# Mutating a nanobody against an immunity protein 35 domain

The target is a bacterial protein containing an immunity protein 35 domain. The site is an acidic helix with exposed aromatic side chains, together with neighbouring strands and loops.

Target sequence: MIQTWYEVWVDESTTIPYVLFICPDPSFSGGILVIDPKQDNKVIQRLGDYDKAVFWLTEDEYTRVDGRMAVD

Starting nanobody: EVQLVESGGGLVQPGGSLTLSCAASGFDLSRFTMAWYRQAPGKKRELVAGITRNGFTLYMDSVKGRFTISRDNAKNSVYLQMNSLRAEDTAVYYCAARLRRGDYLRTYWGQGTLVTVSS

Here is the predicted structure of the unmutated complex.
């Protein structure tokens, strides 16, 4: 599946930080996938736009790490 | 003992303004994401605006620029300033307190306050 960018989001509220990725949803323009690398890159949530994805992540105390990463 | 009490609903003409208030009792609102939802007759309840514990806000597209959510943790309250009201904003508005951690989600709901925008 081809994405143009991804972001790394981290929950540091536990002893071992939990990491999620977000990237564009290829099936919906403007949509965002939330991916859990610890669950074999399972898509755990789909959001209709970036603001909704940020709200969903920050509700659960995630913060963005180092901004947006480009993918060719 | 946990309660969310909305107030400020009423009848208003198109183009008018209202401020909705939501006061929490029995818990510390500062530990929750707060949101306003609305439900019009025959429609599903929909998120109108939300504000996280650290102040990040989200608005549905149709209310952006017209509505403003805010919280005052010292007063244990959340507000919705509604400007430039339209007939389509007519609904029962609900205050909600959301606590989400991983797969865990708990939501406390208020009883609702009716906003009617007559044309």
């Amino acid at each position: 599946m081809i994405q143009t960018w991804y972001e790394v989001w981290v929950d540091e509220s536990t002893t071992i930080p939990y990491v999620l990725f977000i990237c564009p949803d290829p099936s919906f323009s403007g949509g965002i996938l939330v991916i859990d690398p610890k669950q074999d890159n399972k898509v755990i949530q789909r959001l209709g736009d970036y603001d909704k994805a940020v709200f969903w992540l920050t509700e659960d105390e995630y913060t963005r790490v180092d901004g947006r990463m480009a993918v060719d | 003992e946990v309660q969310l009490v909305e107030s400020g609903g009423g009848l208003v003409q198109p183009g008018g303004s209202l401020t909705l208030s939501c006061a929490a009792s029995g818990f510390d609102l500062s530990r929750f994401t707060m949101a306003w939802y609305r439900q019009a007759p025959g429609k599903k309840r929909e998120l109108v605006a939300g504000i996280t514990r650290n102040g990040f806000t989200l608005y549905m597209d149709s209310v952006k620029g017209r509505f403003t959510i805010s919280r005052d943790n010292a007063k244990n309250s959340v507000y919705l300033q509604m400007n430039s009201l339209r007939a389509e904003d007519t609904a029962v508005y609900y205050c909600a307190a959301r606590l989400r951690r991983g797969d865990y989600l708990r939501t406390y709901w208020g009883q609702g306050t009716l906003v009617t925008v007559s044309s």

The structures, and every judgement of whether a mutation helps binding, come from computation rather than measurement. Numbering is sequential along each chain, without antibody conventions.

Initially, the nanobody's CDR1 and CDR2 gather around target Phe55, while CDR3 arginines meet target Asp11, Glu59 and Asp60. Each round mutates the baseline, the best design so far.

## Round 1: Gly50→Lys, Thr52→Asn, Gly102→Phe

Built from the starting design, this variant is the weaker predicted binder. In the baseline, CDR2's Gly50 grazes target Phe55, Thr52 rests against target Phe55 and Thr58, and CDR3's Gly102 backbone hydrogen-bonds to target Asp60. Polar groups beside the aromatic ring may be unwelcome, but the variant has no reliable pose to check.

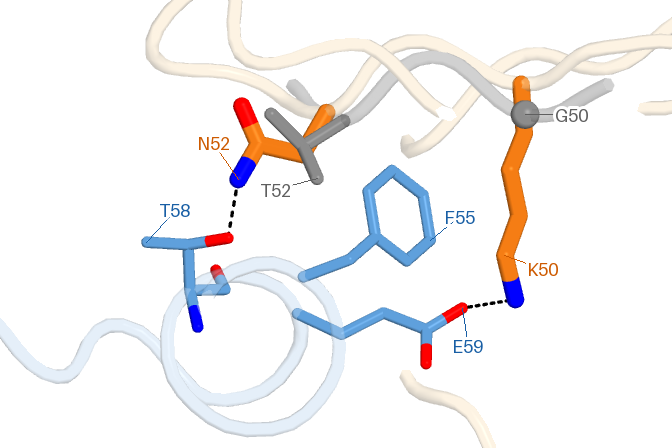
Thr52→Asn and Gly50→Lys near target Phe55, Thr58 and Glu59, with old side chains gray, new ones orange and target residues blue. These views use one predicted model apiece and draw its polar contacts as dashes; the discussion ignores those that don't recur across predictions.

## Round 2: Gly50→Leu, Phe56→Trp, Arg101→Ser

With these mutations, binding is expected to be severely compromised. CDR2's Phe56 lies against target Val54 and Phe55, while Arg101 pairs with target Asp11 and Asp60. Serine cannot keep those salt bridges, and the larger CDR2 residues may crowd the helix, though the variant's placement is uncertain.

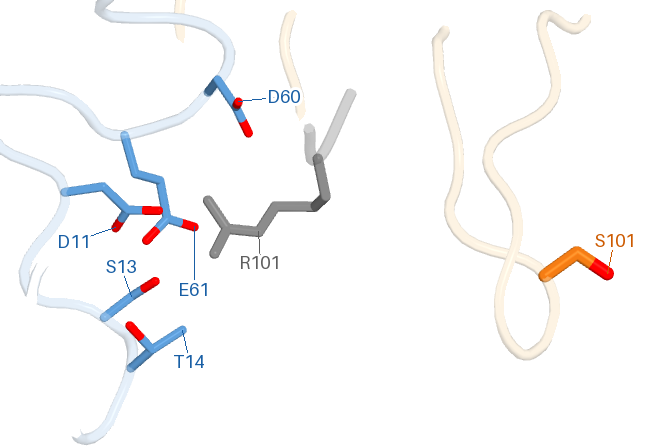
Arg101→Ser, overlaid on the baseline pose, near target Asp11, Ser13 and Asp60.

## Round 3: Phe56→Leu, Leu58→Trp, Arg101→Asp

Predicted binding under these mutations is greatly impaired. CDR2's Leu58 normally fits against target Asp51, Lys52 and Phe55, where tryptophan may be too bulky. Aspartate at binder position 101 would also face acidic neighbours. No dependable pose emerges to separate these explanations.

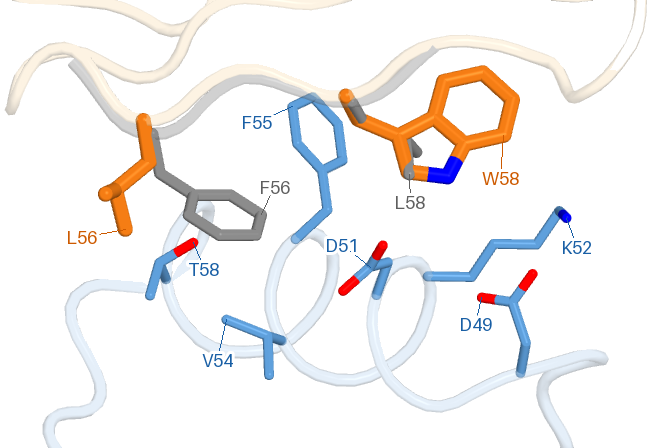
Leu58→Trp and Phe56→Leu, overlaid on the baseline pose, near target Asp51, Lys52, Val54 and Phe55.

## Round 4: Thr52→Val, Gly102→Arg, Asp103→Leu

With this trio on the binder, computed affinity increases, and the variant becomes the baseline. Val52 keeps threonine's packing and adds target Glu59. Arg102 retains the backbone bond to target Asp60 while its side chain lies against target Tyr18 and forms a salt bridge with Asp36. Leu103 meets target Trp56, where aspartate made no lasting contact.

Adding a cation and removing an anion plausibly suits this acidic surface, although no mutation can be credited alone. The gain comes despite Arg53 losing its hydrogen bond to the target's Glu59 backbone, and Arg100 its salt bridge to target Asp60.

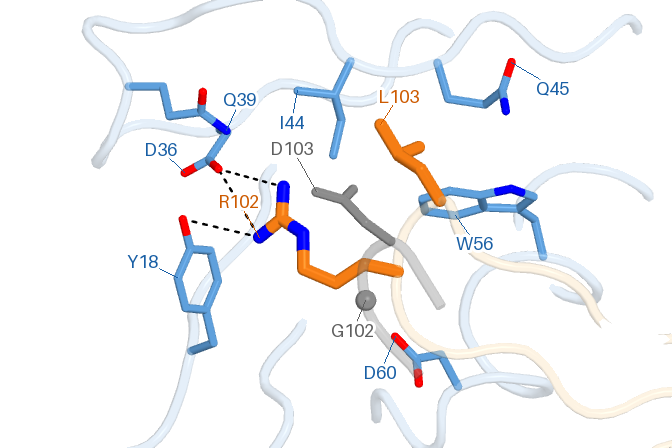
Gly102→Arg and Asp103→Leu near target Tyr18, Asp36, Trp56 and Asp60.

## Round 5: Thr57→Arg

Thr57→Arg seems to help predicted binding and is carried forward. Neither side chain at this CDR2 position steadily touches the target. Elsewhere, binder Phe56 gains packing against target Asp51, which loses its salt bridge to framework Lys64. Extra positive charge may help at a distance, but the contacts offer no clear explanation.

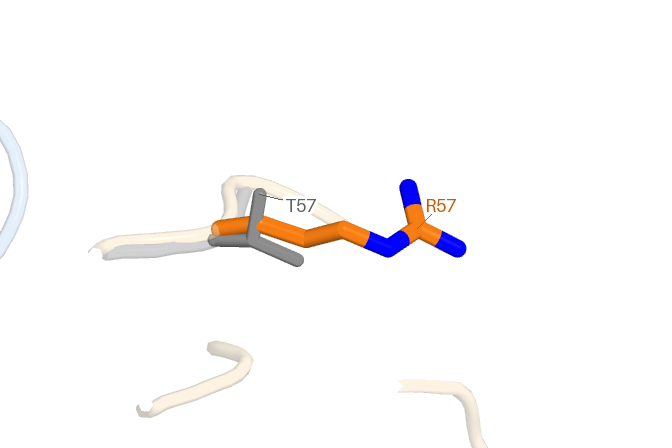
Thr57→Arg, with no target residue near enough to draw.

## Round 6: Thr107→Val

In the Thr107→Val variant, modelled binding is about as strong as in the baseline. This CDR3 position makes no persistent target contact with either side chain, so exchanging hydroxyl for methyl plausibly matters little. Threonine stays.

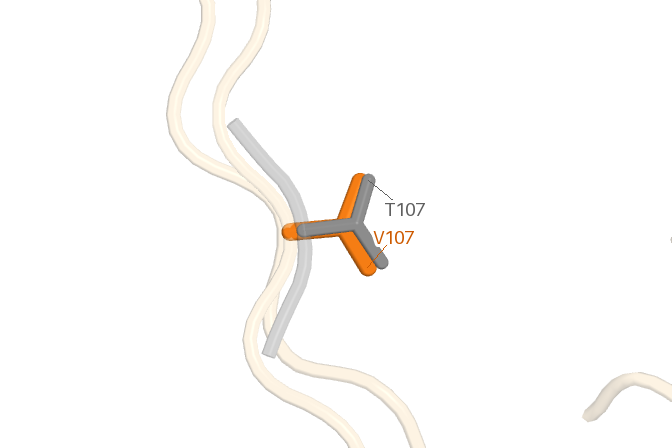
Thr107→Val, with no target residue near enough to draw.

## Round 7: Val52→Tyr, Arg100→Ser, Leu103→Met

Built from the baseline, this variant is a much weaker predicted binder. Arg100 ordinarily hydrogen-bonds to the target's Trp56 backbone, pairs with Glu59 and lies along the helix. Serine is too short for that, and tyrosine may overfill Val52's space. Without a trustworthy pose, methionine's fit against target Trp56 is unknown.

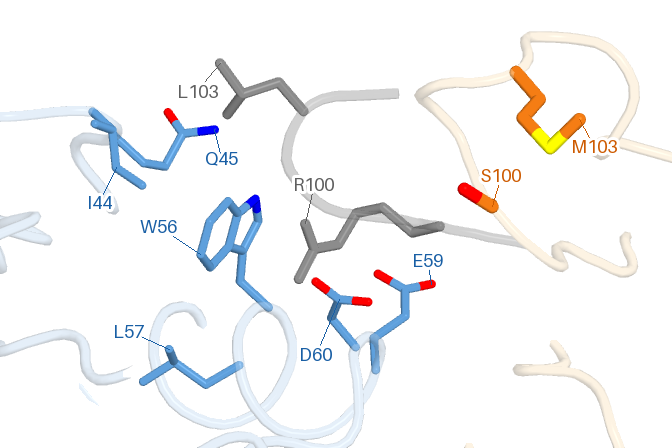
Arg100→Ser and Leu103→Met, overlaid on the baseline pose, near target Trp56, Glu59 and Asp60.

## Round 8: Asp28→Thr, Asn54→Ser, Arg101→Lys

With these mutations, binding is expected to improve, and all three enter the baseline. CDR1 position 28 has no steady contact either way, and CDR2 position 54 still only brushes target Thr58. Arg101 by now merely grazes target Asp60; lysine adds faint contacts with target Asp11 and Thr14. Removing a negative charge may help, but these contacts hardly explain the gain.

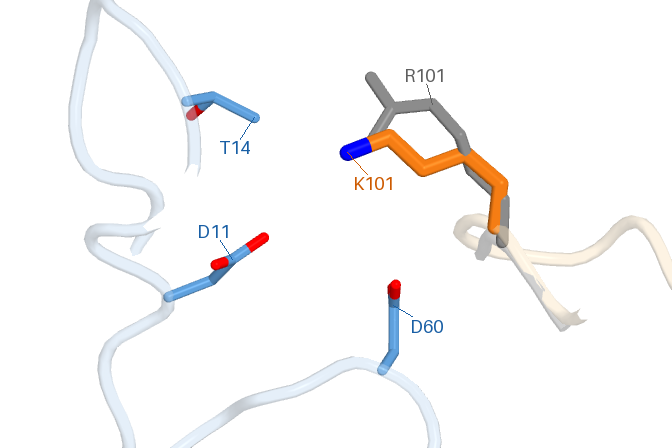
Arg101→Lys near target Asp11, Thr14 and Asp60.

## Round 9: Thr33→Ser, Arg98→Glu, Leu105→Asn

For this variant, computed affinity falls far below the baseline. CDR1's Thr33 normally contacts target Phe55 and Glu59, while CDR3's Arg98 pairs with that glutamate and Leu105 skims it. The nanobody now docks differently, with all three positions disengaged. Charge reversal opposite Glu59 is a likely contributor.

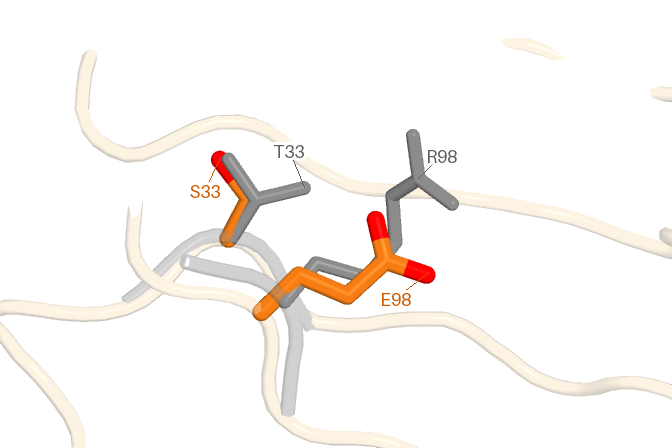
Thr33→Ser and Arg98→Glu, with the old binder overlaid on the new pose and no target residue near enough to draw.

## Round 10: Thr33→Lys, Arg53→Tyr, Arg100→Ser

Predicted binding under these mutations is badly impaired, with no convincing pose. They remove the cations pairing binder Arg53 with target Glu61 and binder Arg100 with target Glu59. Lysine restores a charge but may be too long for Thr33's place against the helix.

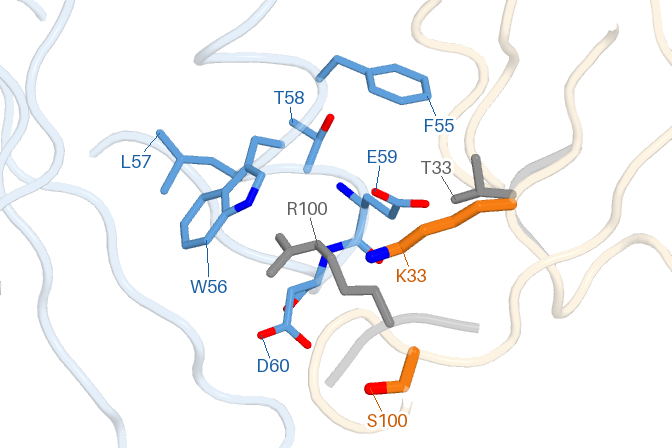
Thr33→Lys and Arg100→Ser, overlaid on the baseline pose, near target Phe55, Trp56 and Glu59.

## Round 11: Val52→Ser, Arg53→Gly, Lys101→Arg

This combination seems to hurt predicted binding greatly. Ser52 hydrogen-bonds to target Thr58 but gives up packing against Phe55 and Glu59. Gly53 cannot pair with target Glu61, which binder Arg31 and Arg101 take up instead. In CDR3, Arg102 loses target Asp36 and Leu103 loses target Trp56. The new polar contacts apparently do not compensate.

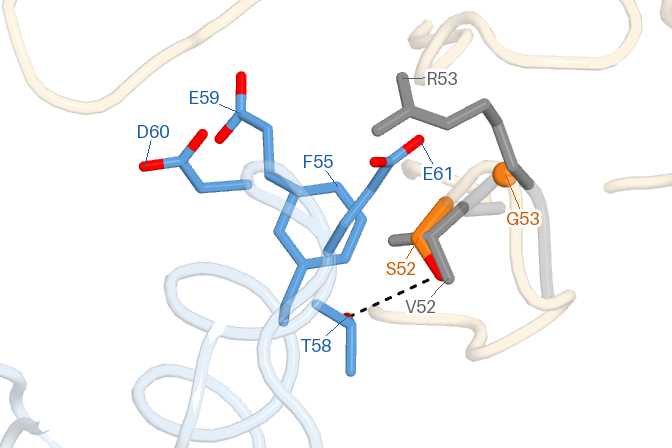
Val52→Ser and Arg53→Gly near target Phe55, Thr58 and Glu61.

## Round 12: Gly50→His, Phe56→Tyr, Lys101→Ser

In this variant, modelled binding is far weaker than in the baseline. Histidine adds bulk beside target Phe55, and tyrosine adds a hydroxyl to a ring seated against target Asp51, Val54 and Phe55. Since Lys101 makes only light contacts, CDR2 crowding is plausible, but no reliable pose confirms it.

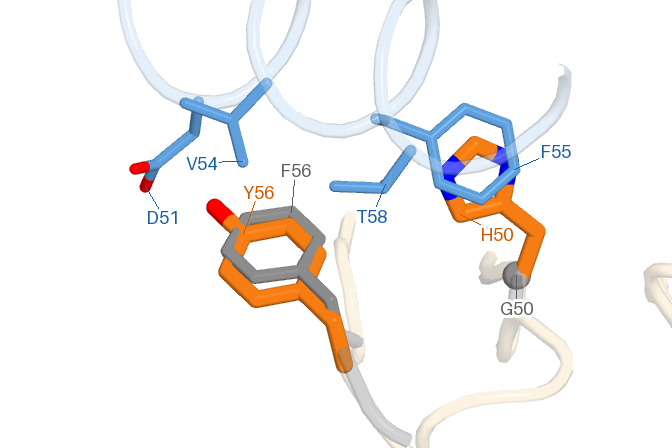
Phe56→Tyr and Gly50→His, overlaid on the baseline pose, near target Asp51, Val54 and Phe55.

## Round 13: Val52→Ala

Built from the baseline, Val52→Ala is a much weaker predicted binder. Alanine still reaches target Phe55 but not Thr58 or Glu59. Binder Arg100 regains its salt bridge to target Asp60, yet the CDR3 contacts with target Asp36 and of Leu103 with target Trp56 disappear. Valine's two methyl groups may therefore help seat the whole nanobody.

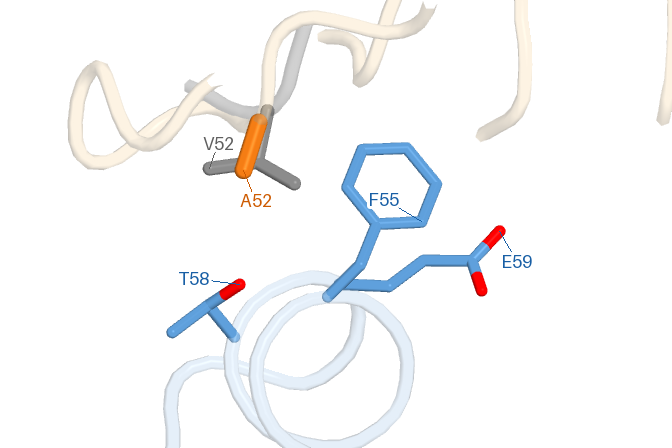
Val52→Ala near target Phe55, Thr58 and Glu59.

## Round 14: Ser54→Asn

With Ser54→Asn, binding is expected to be severely compromised. Both residues only graze target Thr58, so local contacts do not explain it. Farther away, Lys101 gains a salt bridge to target Glu61, while Arg102 and Leu103 lose target Asp36 and Trp56, respectively. This isolated reversal suggests that serine contributes to the gain in round 8.

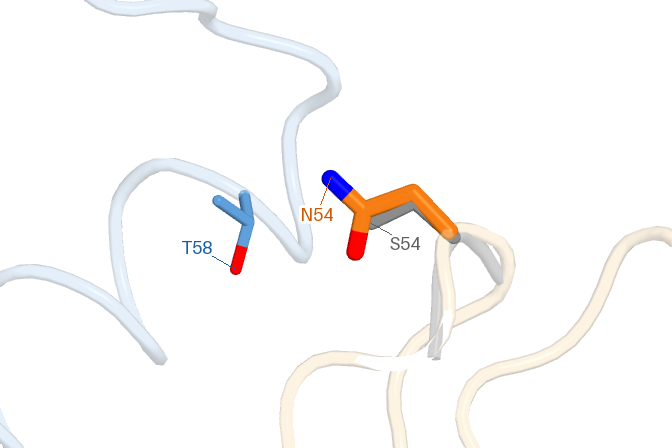
Ser54→Asn near target Thr58.

## Round 15: Leu105→Lys

Predicted binding under Leu105→Lys is impaired. Leucine lightly touches target Glu59, but lysine finds no steady partner. Although Arg100 regains its bridge to target Asp60, Arg102 loses its bonds to target Asp36 and Asp60, and Leu103 leaves target Trp56. Leu105 may support the shape of CDR3.

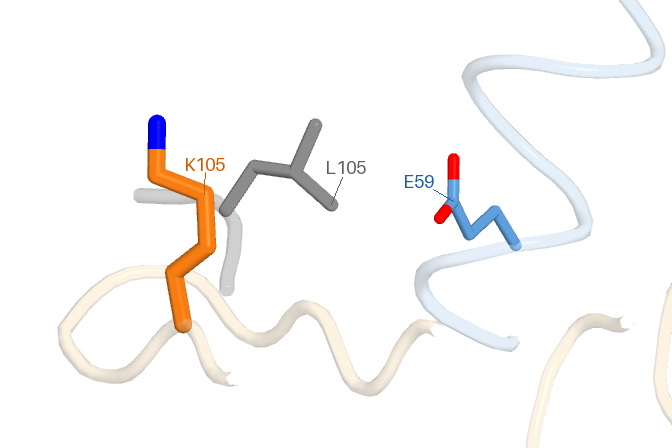
Leu105→Lys near target Glu59.

## Round 16: Arg100→Lys, Lys101→Arg, Leu103→Gly

With this trio, computed affinity decreases relative to the baseline. Lys100 pairs with target Asp60 instead of Glu59 and lacks arginine's bond to the Trp56 backbone, while Gly103 abandons that tryptophan. Arg101 hydrogen-bonds to target Ser13, and Arg102 trades target Asp36 for Asp11 and Thr14. Preserving the loop's charge is apparently not enough.

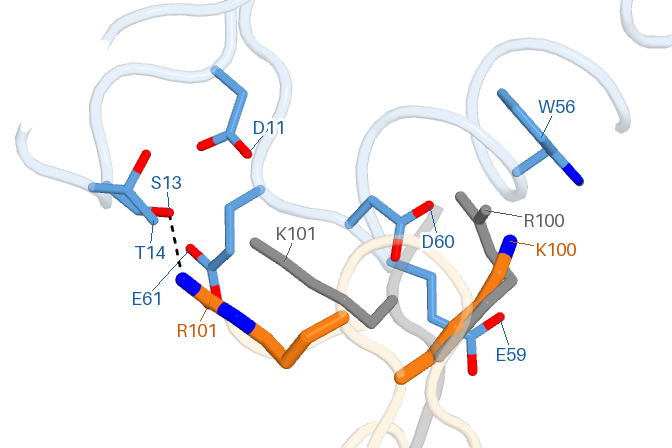
Arg100→Lys and Lys101→Arg near target Ser13, Trp56, Glu59 and Asp60.

## Round 17: Val52→Ala, Lys101→Arg, Leu103→Ile

This combination seems to hurt predicted binding badly and leaves the pose unresolved. Alanine at position 52, already costly alone, could suffice by giving up helix packing. The effects of arginine near target Asp60 and isoleucine near target Trp56 cannot be separated from it.

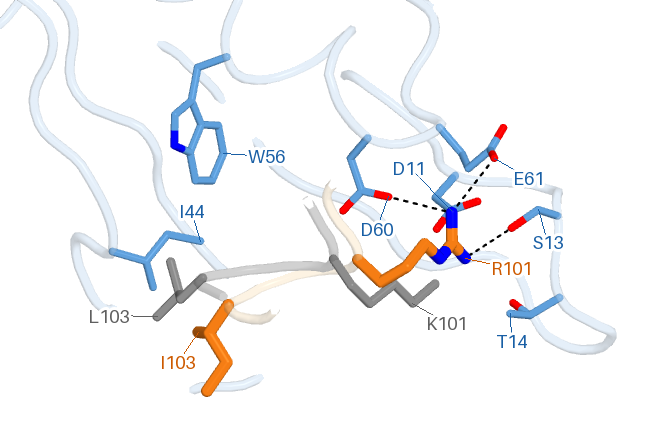
Lys101→Arg and Leu103→Ile near target Asp11, Trp56 and Asp60.

## Round 18: Arg100→Lys, Lys101→Ser, Arg102→Asn

In this variant, modelled binding is far weaker than in the baseline. CDR3 loses two positive charges, asparagine probably cannot reach target Tyr18 and Asp36 as Arg102 does, and lysine lacks Arg100's broad hydrogen-bonding group. No secure pose shows which loss dominates.

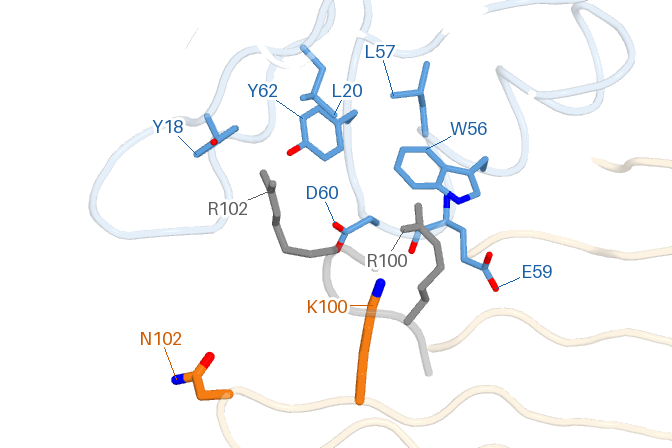
Arg102→Asn and Arg100→Lys, overlaid on the baseline pose, near target Tyr18, Trp56, Glu59 and Asp60.

## The resulting design and what the target wants

The best design comes from round 8 and carries Asp28→Thr, Thr52→Val, Asn54→Ser, Thr57→Arg, Arg101→Lys, Gly102→Arg and Asp103→Leu. It is predicted to bind far better than the start, with moderate confidence in the interface.

Final nanobody: EVQLVESGGGLVQPGGSLTLSCAASGFTLSRFTMAWYRQAPGKKRELVAGIVRSGFRLYMDSVKGRFTISRDNAKNSVYLQMNSLRAEDTAVYYCAARLRKRLYLRTYWGQGTLVTVSS

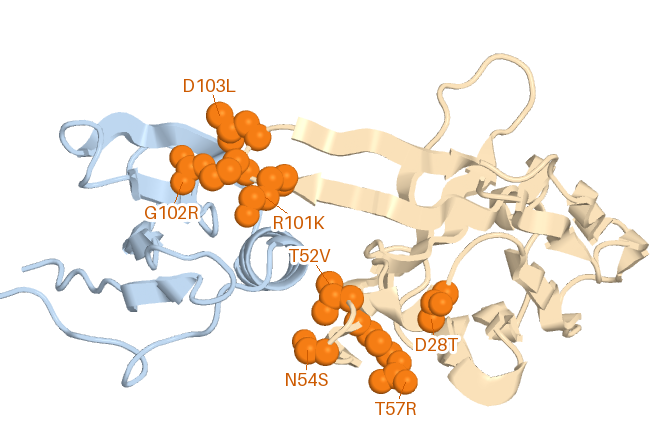
The final complex, with the target pale blue, the binder pale orange and mutated side chains as orange spheres.

The predictions favor close packing around target Phe55 by binder Thr33, Val52, Phe56 and Leu58. Size appears important: alanine is too small at 52, and every variant enlarging 50, 56 or 58 fares worse, though always alongside other mutations.

Around that patch, they favor arginines: 53 for target Glu61, 98 and 100 for Glu59, and 102 for Tyr18 and Asp36. Hydrophobic Leu103 covers target Trp56, and this contact and the Asp36 salt bridge repeatedly vanish together in poorer variants. Binder Ser54, Arg57 and Leu105 are also preferred despite little direct contact.

The predictions argue against acidic residues facing this site, shortening the contacting arginines, and assuming that any added positive charge will help.